The target is coenzyme PQQ synthesis protein D (PqqD) from Paenibacillus.

Target sequence: MASYIHKEKFEVLELDGESVILNADAFMVTTLNEVGSFCWSLLHEPCTIRQMIQTVQTHYAVEDESIEQDIEQFVTHLMDCGLIRHAS

Starting minibinder sequence: MFIGIESSPPFGYLKNEKFPFSEEEFFYLRELMSLAKSDDKDYLRALLANIDEFEKEFEKKYSDEEYKKERRVLRKVFKAIKKKIEKKLNQ

Modelled complex:
Amino acid sequence: MASYIHKEKFEVLELDGESVILNADAFMVTTLNEVGSFCWSLLHEPCTIRQMIQTVQTHYAVEDESIEQDIEQFVTHLMDCGLIRHAS
Amino acid sequence: MFIGIESSPPFGYLKNEKFPFSEEEFFYLRELMSLAKSDDKDYLRALLANIDEFEKEFEKKYSDEEYKKERRVLRKVFKAIKKKIEKKLNQ
């Protein structure tokens, strides 16, 4: 089962529960809303998509099944931006 | 904050965008964040003054409407850096 972890080379600023991630090597900035920042915080340690879904559902008491697809898309976007890697 | 409304924005909003600044300006921003981790209060006070001046220059240089979203992100960056410095100065 694949797990993910964020790369440690980025400067991260947090304000009011939101995050700004600076990727100096790519000359890019990424902004995360409150829920995205929470998910990002879980990636300080290896985390599977299933673990992330369960944690978000518990933390926000979410009954909306679309949260699973949203988390999968979010992880895919983080991978595409080069912000996370497979933990191995 | 209007919690009932703002607590239900689209999940996991992620916006990845190129900075409108030169590489030197972007590098300086990154260095500011590193320097803000200092424990030297006199240094941090001087840094606050420098940040205010850089913020004014960034806002003036990138004032066109096409940079509106980028300016909003950069305001958050400067606000967050200054807030970290001010917190250390009050310790």
């Amino acid at each position: 089962m694949a797990s993910y972890i964020h790369k440690e080379k980025f400067e991260v600023l947090e304000l009011d529960g939101e995050s700004v991630i600076l990727n100096a090597d790519a000359f890019m900035v990424t902004t995360l809303n409150e829920v995205g920042s929470f998910c990002w915080s879980l990636l300080h340690e290896p985390c599977t998509i299933r673990q992330m879904i369960q944690t978000v559902q518990t933390h926000y008491a979410v009954e909306d099944e679309s949260i699973e697809q949203d988390i999968e898309q979010f992880v895919t976007h983080l991978m595409d931006c080069g912000l996370i890697r497979h933990a191995s | 904050m209007f919690i009932g409304i703002e607590s239900s924005p689209p999940f996991g909003y992620l916006k990845n965008e190129k900075f409108p600044f030169s590489e030197e300006e972007f590098f300086y921003l990154r260095e500011l964040m590193s320097l803000a981790k200092s424990d030297d209060k006199d240094y941090l006070r001087a840094l606050l003054a420098n940040i205010d001046e850089f913020e004014k220059e960034f806002e003036k240089k990138y004032s066109d409407e096409e940079y509106k979203k980028e300016r909003r992100v950069l305001r958050k960056v400067f606000k967050a850096i200054k807030k970290k410095i001010e917190k250390k100065l009050n310790q």

All structures and changes in binding described here come from computation, not measurement.

What's the likely effect of p.Lys37Ile + p.Lys76Glu on the starting binder?

Result: Likely a loss in binding, so the starting design remains the baseline. Binder Lys37 in helix 2 and Lys76 in helix 4 originally form salt bridges with target Glu11 and Glu18, respectively. The variant cannot be placed reliably, but removing both positive charges and putting an acid near target Glu18 plausibly spoils the charge match.

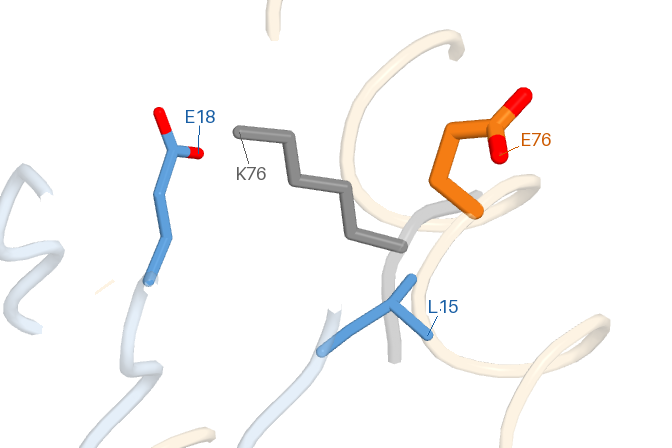
Binder p.Lys76Glu is overlaid on the baseline pose near target Leu15 and Glu18, with the old side chain gray, the new one orange and target residues blue. Throughout, dashed lines are the polar contacts of just the one model drawn; the description keeps to bonds found in a majority of the models.

What's the binding verdict on p.Leu14Ala + p.Lys15Gly?

Result: Indifferent, with no real change predicted, and the baseline stays. In the binder's strand, Leu14 rests against target Thr30, Leu32, Phe74, His77 and Leu78, while Lys15 pairs backbones with target Thr31. Neither smaller replacement keeps a lasting contact. The binder shifts and loses its bonds to target Asn33, so the contacts do not explain the even outcome.

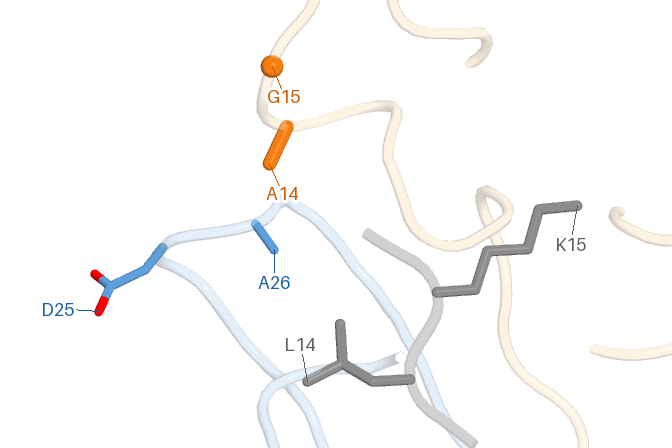
Binder p.Leu14Ala + p.Lys15Gly appears near target Asp25 and Ala26, with the old binder overlaid on the new pose.

Is the p.Leu14Phe + p.Lys76His variant a stronger binder?

Result: No, it is predicted to bind about as well and is not kept. Binder Phe14 leaves the largely hydrophobic patch that leucine occupies, and His76 trades the salt bridge with target Glu18 for packing against target Thr31. Because the pose moves, this trial says little about either side chain's fit at the original site.

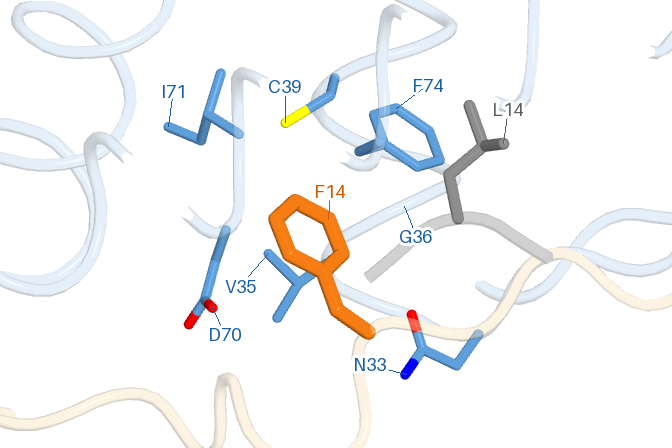
Binder p.Leu14Phe appears near target Asn33, Val35, Asp70 and Phe74, with the old binder overlaid on the new pose.

What's the likely effect of p.Lys84Ile?

Result: Likely no real change, leaving the baseline in place. Binder Lys84 in helix 4 has no stable partner, whereas isoleucine meets target Leu13, a natural hydrophobic match. That gain may be offset as binder Val77 loses the same leucine and Phe19 loses target Phe27.

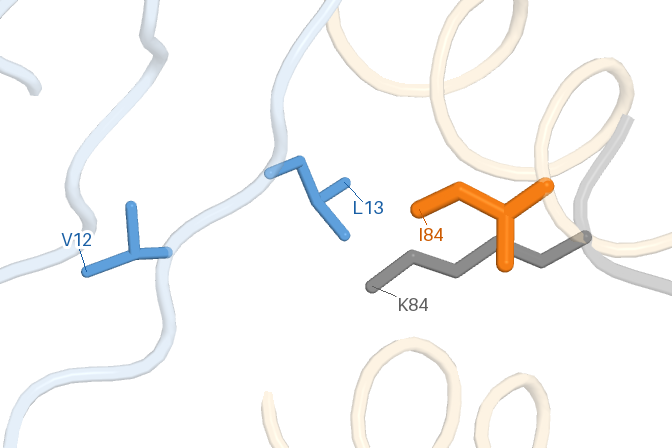
Binder p.Lys84Ile is shown with target Val12 and Leu13.

What's the binding verdict on p.Phe26Tyr?

Result: Indifferent, with similar binding expected, and the mutation is dropped. Binder Phe26 in helix 2 lies against target Leu22, Ala24 and Phe27. In a shifted pose, tyrosine hydrogen-bonds to the target's Ala24 backbone but packs only against that residue, apparently an even trade of nonpolar contact for a polar bond.

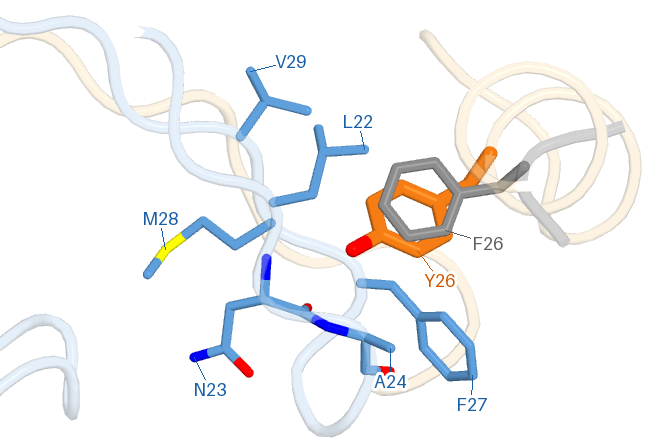
Binder p.Phe26Tyr is shown with target Leu22, Asn23, Ala24 and Phe27.

Is the p.Lys15Gln + p.Ser22Arg variant a stronger binder?

Result: No, its modelled binding is about the same, and the baseline holds. Binder Gln15 only grazes target Thr31, losing the backbone bond, while loop position 22 has no lasting contact as serine or arginine. The pose shifts, and new packing between binder Ala80 and target Leu15 may help offset lost bonds to target Asn33.

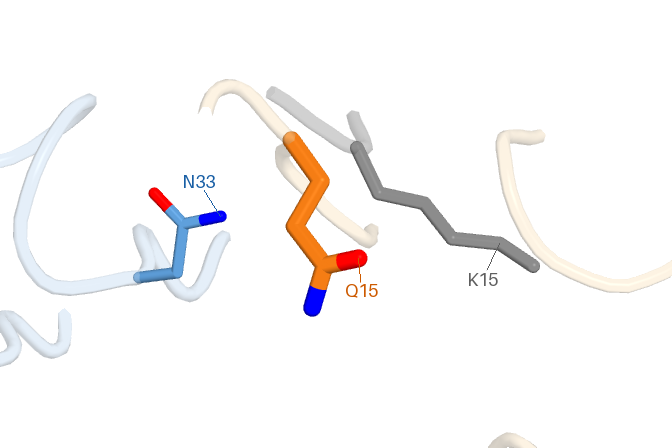
Binder p.Lys15Gln appears near target Asn33, with the old binder overlaid on the new pose.

What's the likely effect of p.Gly12Tyr?

Result: Likely no real change, so glycine stays. Binder Gly12 only skims the target from its loop. Tyrosine's ring reaches target Asp70, Gln73 and Phe74, and the residue hydrogen-bonds to target His77. Losses elsewhere may cancel this, as binder Pro10 releases target Asn33 and binder Val77 releases target Leu13.

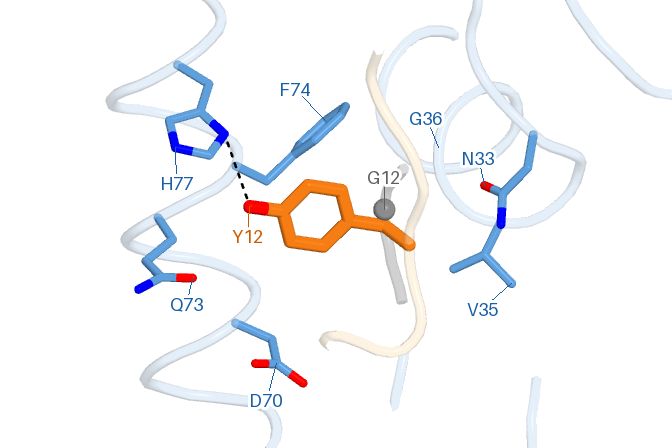
Binder p.Gly12Tyr is shown with target Asp70, Gln73, Phe74 and His77.

What's the binding verdict on p.Phe11Tyr + p.Gly12Tyr?

Result: Indifferent, with no real change computed, and neither is kept. Binder Phe11 originally sits among target Val35, Cys39, Ile67, Asp70 and Ile71. The variant adopts a different pose in which neither tyrosine holds a contact, so the similar outcome does not show that this mostly nonpolar site accepts a hydroxyl.

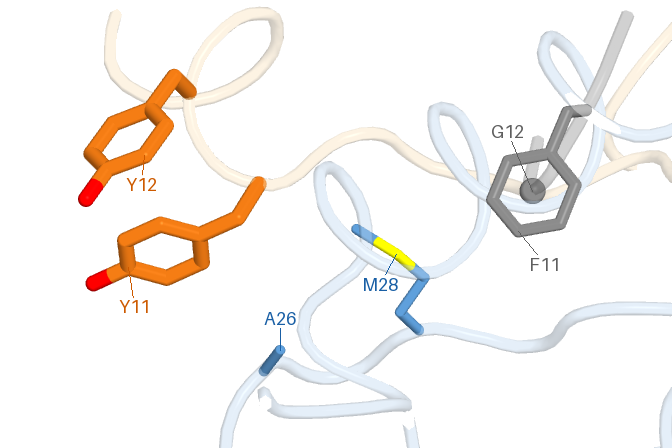
Binder p.Phe11Tyr + p.Gly12Tyr appears near target Ala26 and Met28, with the old binder overlaid on the new pose.

Is the p.Lys15Phe + p.Ala80Thr variant a stronger binder?

Result: No, it is expected to bind about as well, and the baseline is unchanged. Binder Phe15 loses the backbone bond to target Thr31 and merely brushes Val29, while binder Thr80 meets target Leu13 as alanine does. The shifted pose adds contacts, including binder Met1 with target Tyr60, that may compensate.

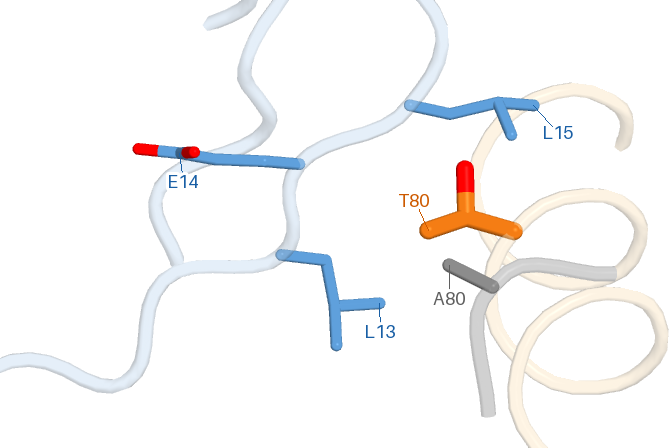
Binder p.Ala80Thr is shown with target Leu13, Glu14 and Leu15.

What's the likely effect of p.Glu23Asp + p.Lys76Glu?

Result: Likely a loss in binding, and the pair is discarded. In the baseline, binder Glu23 leans on target Phe27 and Lys76 pairs with target Glu18; the variant's pose is too uncertain to give contacts. Both variants carrying Glu76 fare worse, unlike the one with His76. This suggests charge repulsion, although no trial isolates the mutation.

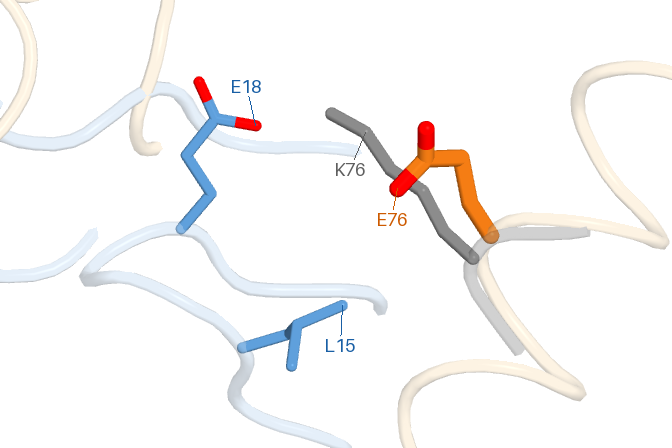
Binder p.Lys76Glu is overlaid on the baseline pose near target Leu15 and Glu18.

What's the binding verdict on p.Phe11Leu + p.Lys15Thr?

Result: Favorable, with stronger binding predicted, and this becomes the baseline. Binder Leu11 keeps phenylalanine's packing against target Val35, Ile67 and Asp70, gives up Cys39 and Ile71, and bonds to Asp70 through its backbone. Binder Thr15 retains the backbone pairing with target Thr31 and adds a side-chain hydrogen bond to it. Threonine's branched shape also suits strands, which may help, but either mutation could supply the gain.

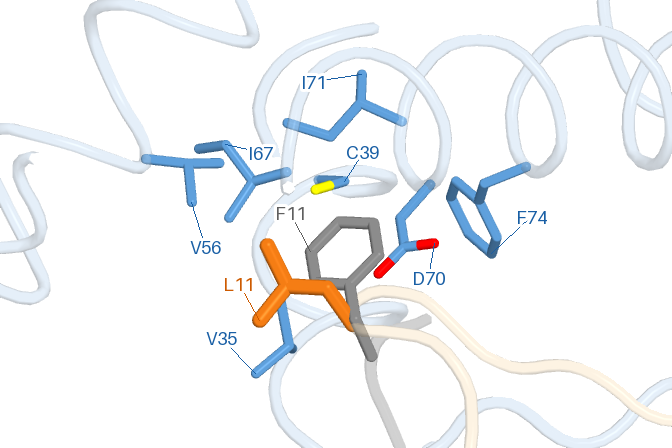
Binder p.Phe11Leu is shown with target Val35, Cys39, Ile67, Asp70 and Ile71.

Is the p.Glu17Ile + p.Ala80Leu variant a stronger binder?

Result: Yes, it is predicted to be much stronger, and both mutations join the baseline. Binder Ile17 keeps glutamate's backbone bond to target Val29 and now packs against it too, as suits a hydrophobic, strand-favoring residue. Binder Leu80, like the alanine it replaces, only brushes target Leu13, Leu15 and Val20, and also grazes Glu18. Elsewhere, binder Gly12 gains a backbone bond to target Asn33, and Tyr13 settles against target Val35 and Gly36. A better-seated strand and loop could explain the gain, though each mutation's share is unknown.

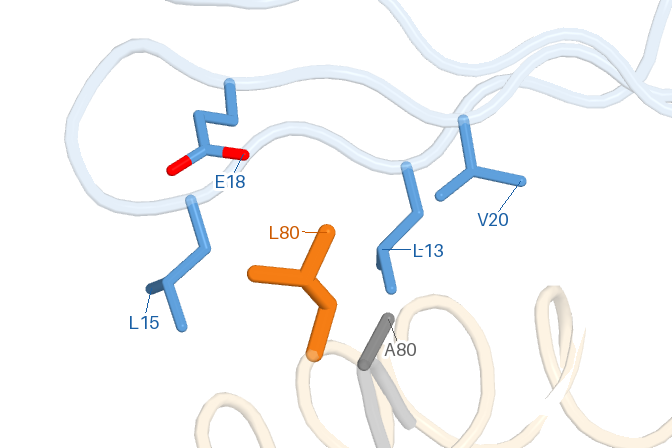
Binder p.Ala80Leu is shown with target Leu13, Leu15, Glu18 and Val20.

What's the likely effect of p.Thr15Tyr?

Result: Likely a loss in binding, so threonine stays. Both residues pair backbones with target Thr31, and binder Asn16 even gains a bond to the target's Val29 backbone. The contacts do not account for the loss; the compact threonine may simply fit this strand better.

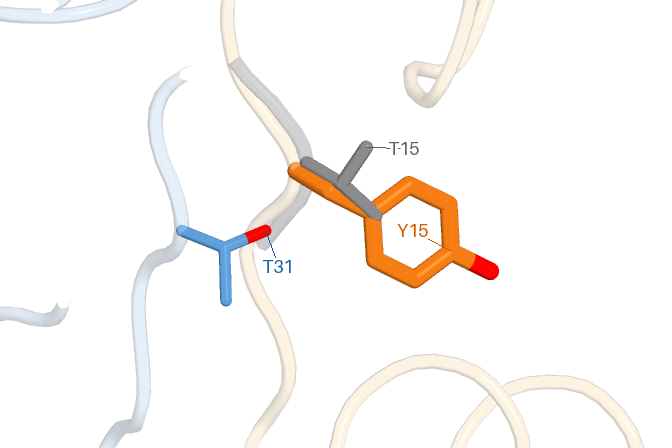
Binder p.Thr15Tyr is shown with target Thr31.

What's the binding verdict on p.Pro20Asn?

Result: Unfavorable, with much weaker binding predicted, and proline is retained. Neither residue at this loop position holds onto the target. Nearby, however, binder Ile17 loses its packing against target Val29, and Lys18 loses its contacts with target Ala26 and Phe27. Proline's rigid ring probably shapes the loop so that the adjoining strand lies against the target.

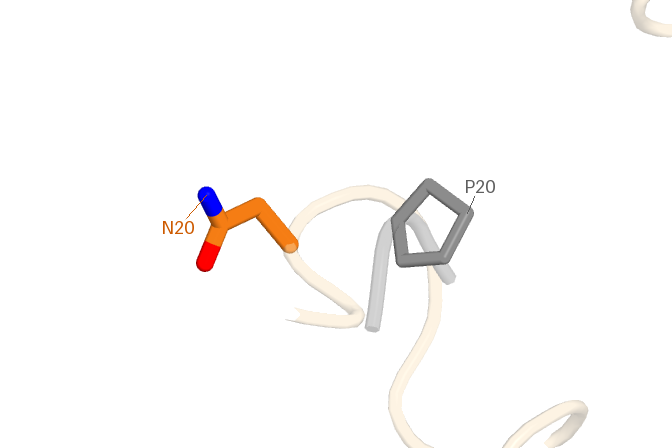
Binder p.Pro20Asn is shown with no target residue close enough to draw.

Is the p.Pro20Asn + p.Phe21Leu variant a stronger binder?

Result: No, it is modelled as a far weaker binder and is set aside. Binder Asn20 again lacks a stable partner, and Leu21 only grazes target Phe27 and Val29, where phenylalanine has no lasting contact. The pose shifts, breaking the backbone bond between binder Tyr13 and target Asn33. Leucine evidently does not make up for losing the proline.

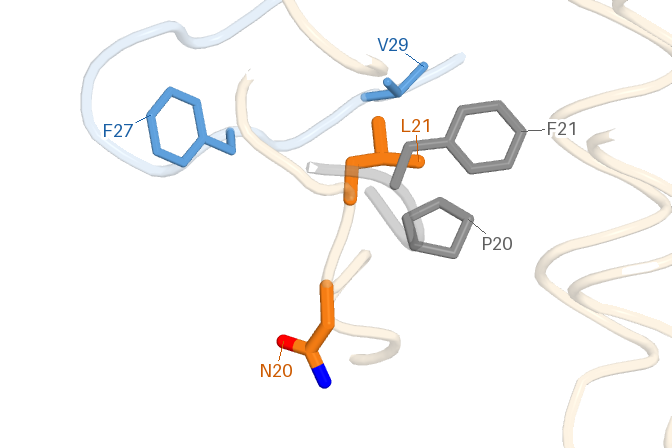
Binder p.Pro20Asn + p.Phe21Leu is shown with target Phe27 and Val29.

What's the likely effect of p.Phe58Leu?

Result: Likely a gain in binding, and the mutation enters the baseline. Binder position 58, in helix 3, makes no lasting target contact before or after. Binder Lys18 gains packing against target Met28 and loses a bond to the target's Ala26 backbone. That exchange does not clearly explain the gain, which may arise from an adjustment within the binder's fold.

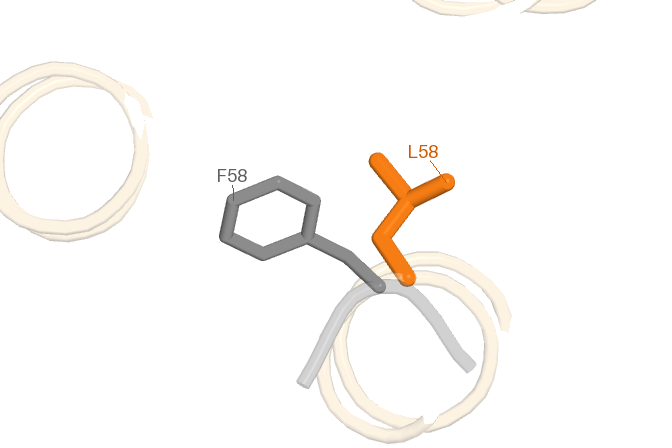
Binder p.Phe58Leu is shown with no target residue near enough to include.

What's the binding verdict on p.Leu14Val?

Result: Indifferent, with no real change predicted, so leucine stays. Binder Val14 still meets target Leu32, Phe74 and His77 but no longer reaches Thr30 or Leu78. A shorter hydrophobic side chain seems sufficient for this patch.

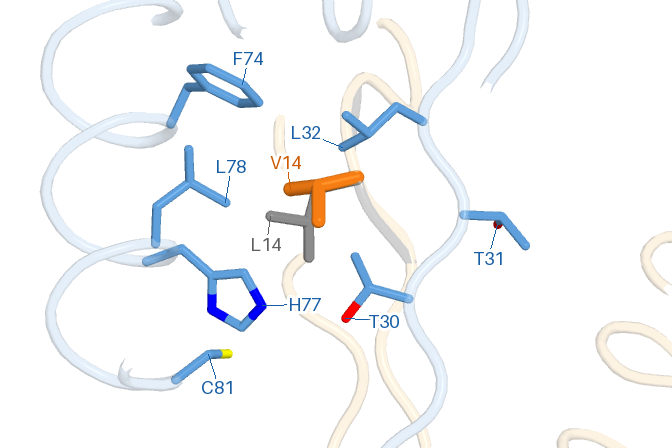
Binder p.Leu14Val is shown with target Thr30, Leu32, Phe74, His77 and Leu78.

Which design comes out best overall?

The design carrying p.Phe11Leu + p.Lys15Thr + p.Glu17Ile + p.Phe58Leu + p.Ala80Leu does. It is predicted to bind far more strongly than the starting design, through a confidently modelled interface.

Final sequence: MFIGIESSPPLGYLTNIKFPFSEEEFFYLRELMSLAKSDDKDYLRALLANIDEFEKELEKKYSDEEYKKERRVLRKVFKLIKKKIEKKLNQ

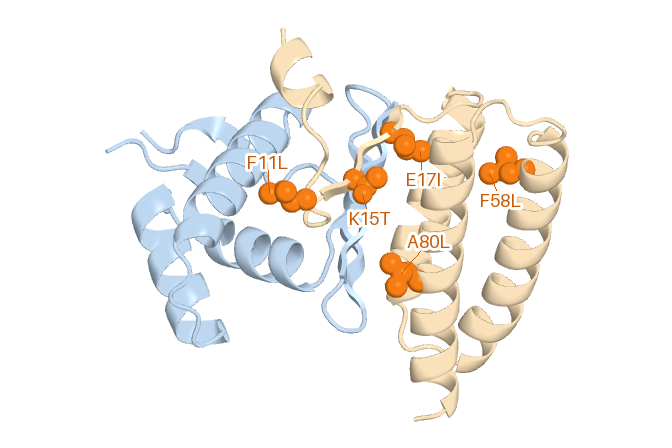
The final complex shows the target in pale blue and the binder in pale orange, with side chains that differ from the start as orange spheres.

What does this target want from a binder?

The predictions favor a strand and flanking loops that pair backbones with the target: binder Tyr13, Thr15, Ile17 and Phe19 with target Asn33, Thr31, Val29 and Phe27, respectively. They prefer threonine to tyrosine at binder position 15 and accept leucine or valine at 14. Aliphatic side chains at 11, 17 and 80 accompany the gains, though each arrives with another mutation.

On the binder's helices, the best model has hydrophobic Phe26, Met33, Val77 and Leu80 covering the target surface formed by Leu13, Leu15, Val20, Leu22 and Phe27. Positively charged binder Lys37, Lys76 and Lys87 meet target Glu11, Glu18 and Asp16. Away from direct contact, the predictions favor binder Pro20 and Leu58.

They argue against replacing that proline with asparagine and, less certainly, against an acid at binder position 76. Introducing aromatic bulk at binder positions 12, 14 or 15 brings no predicted gain in these trials, even where it adds contacts.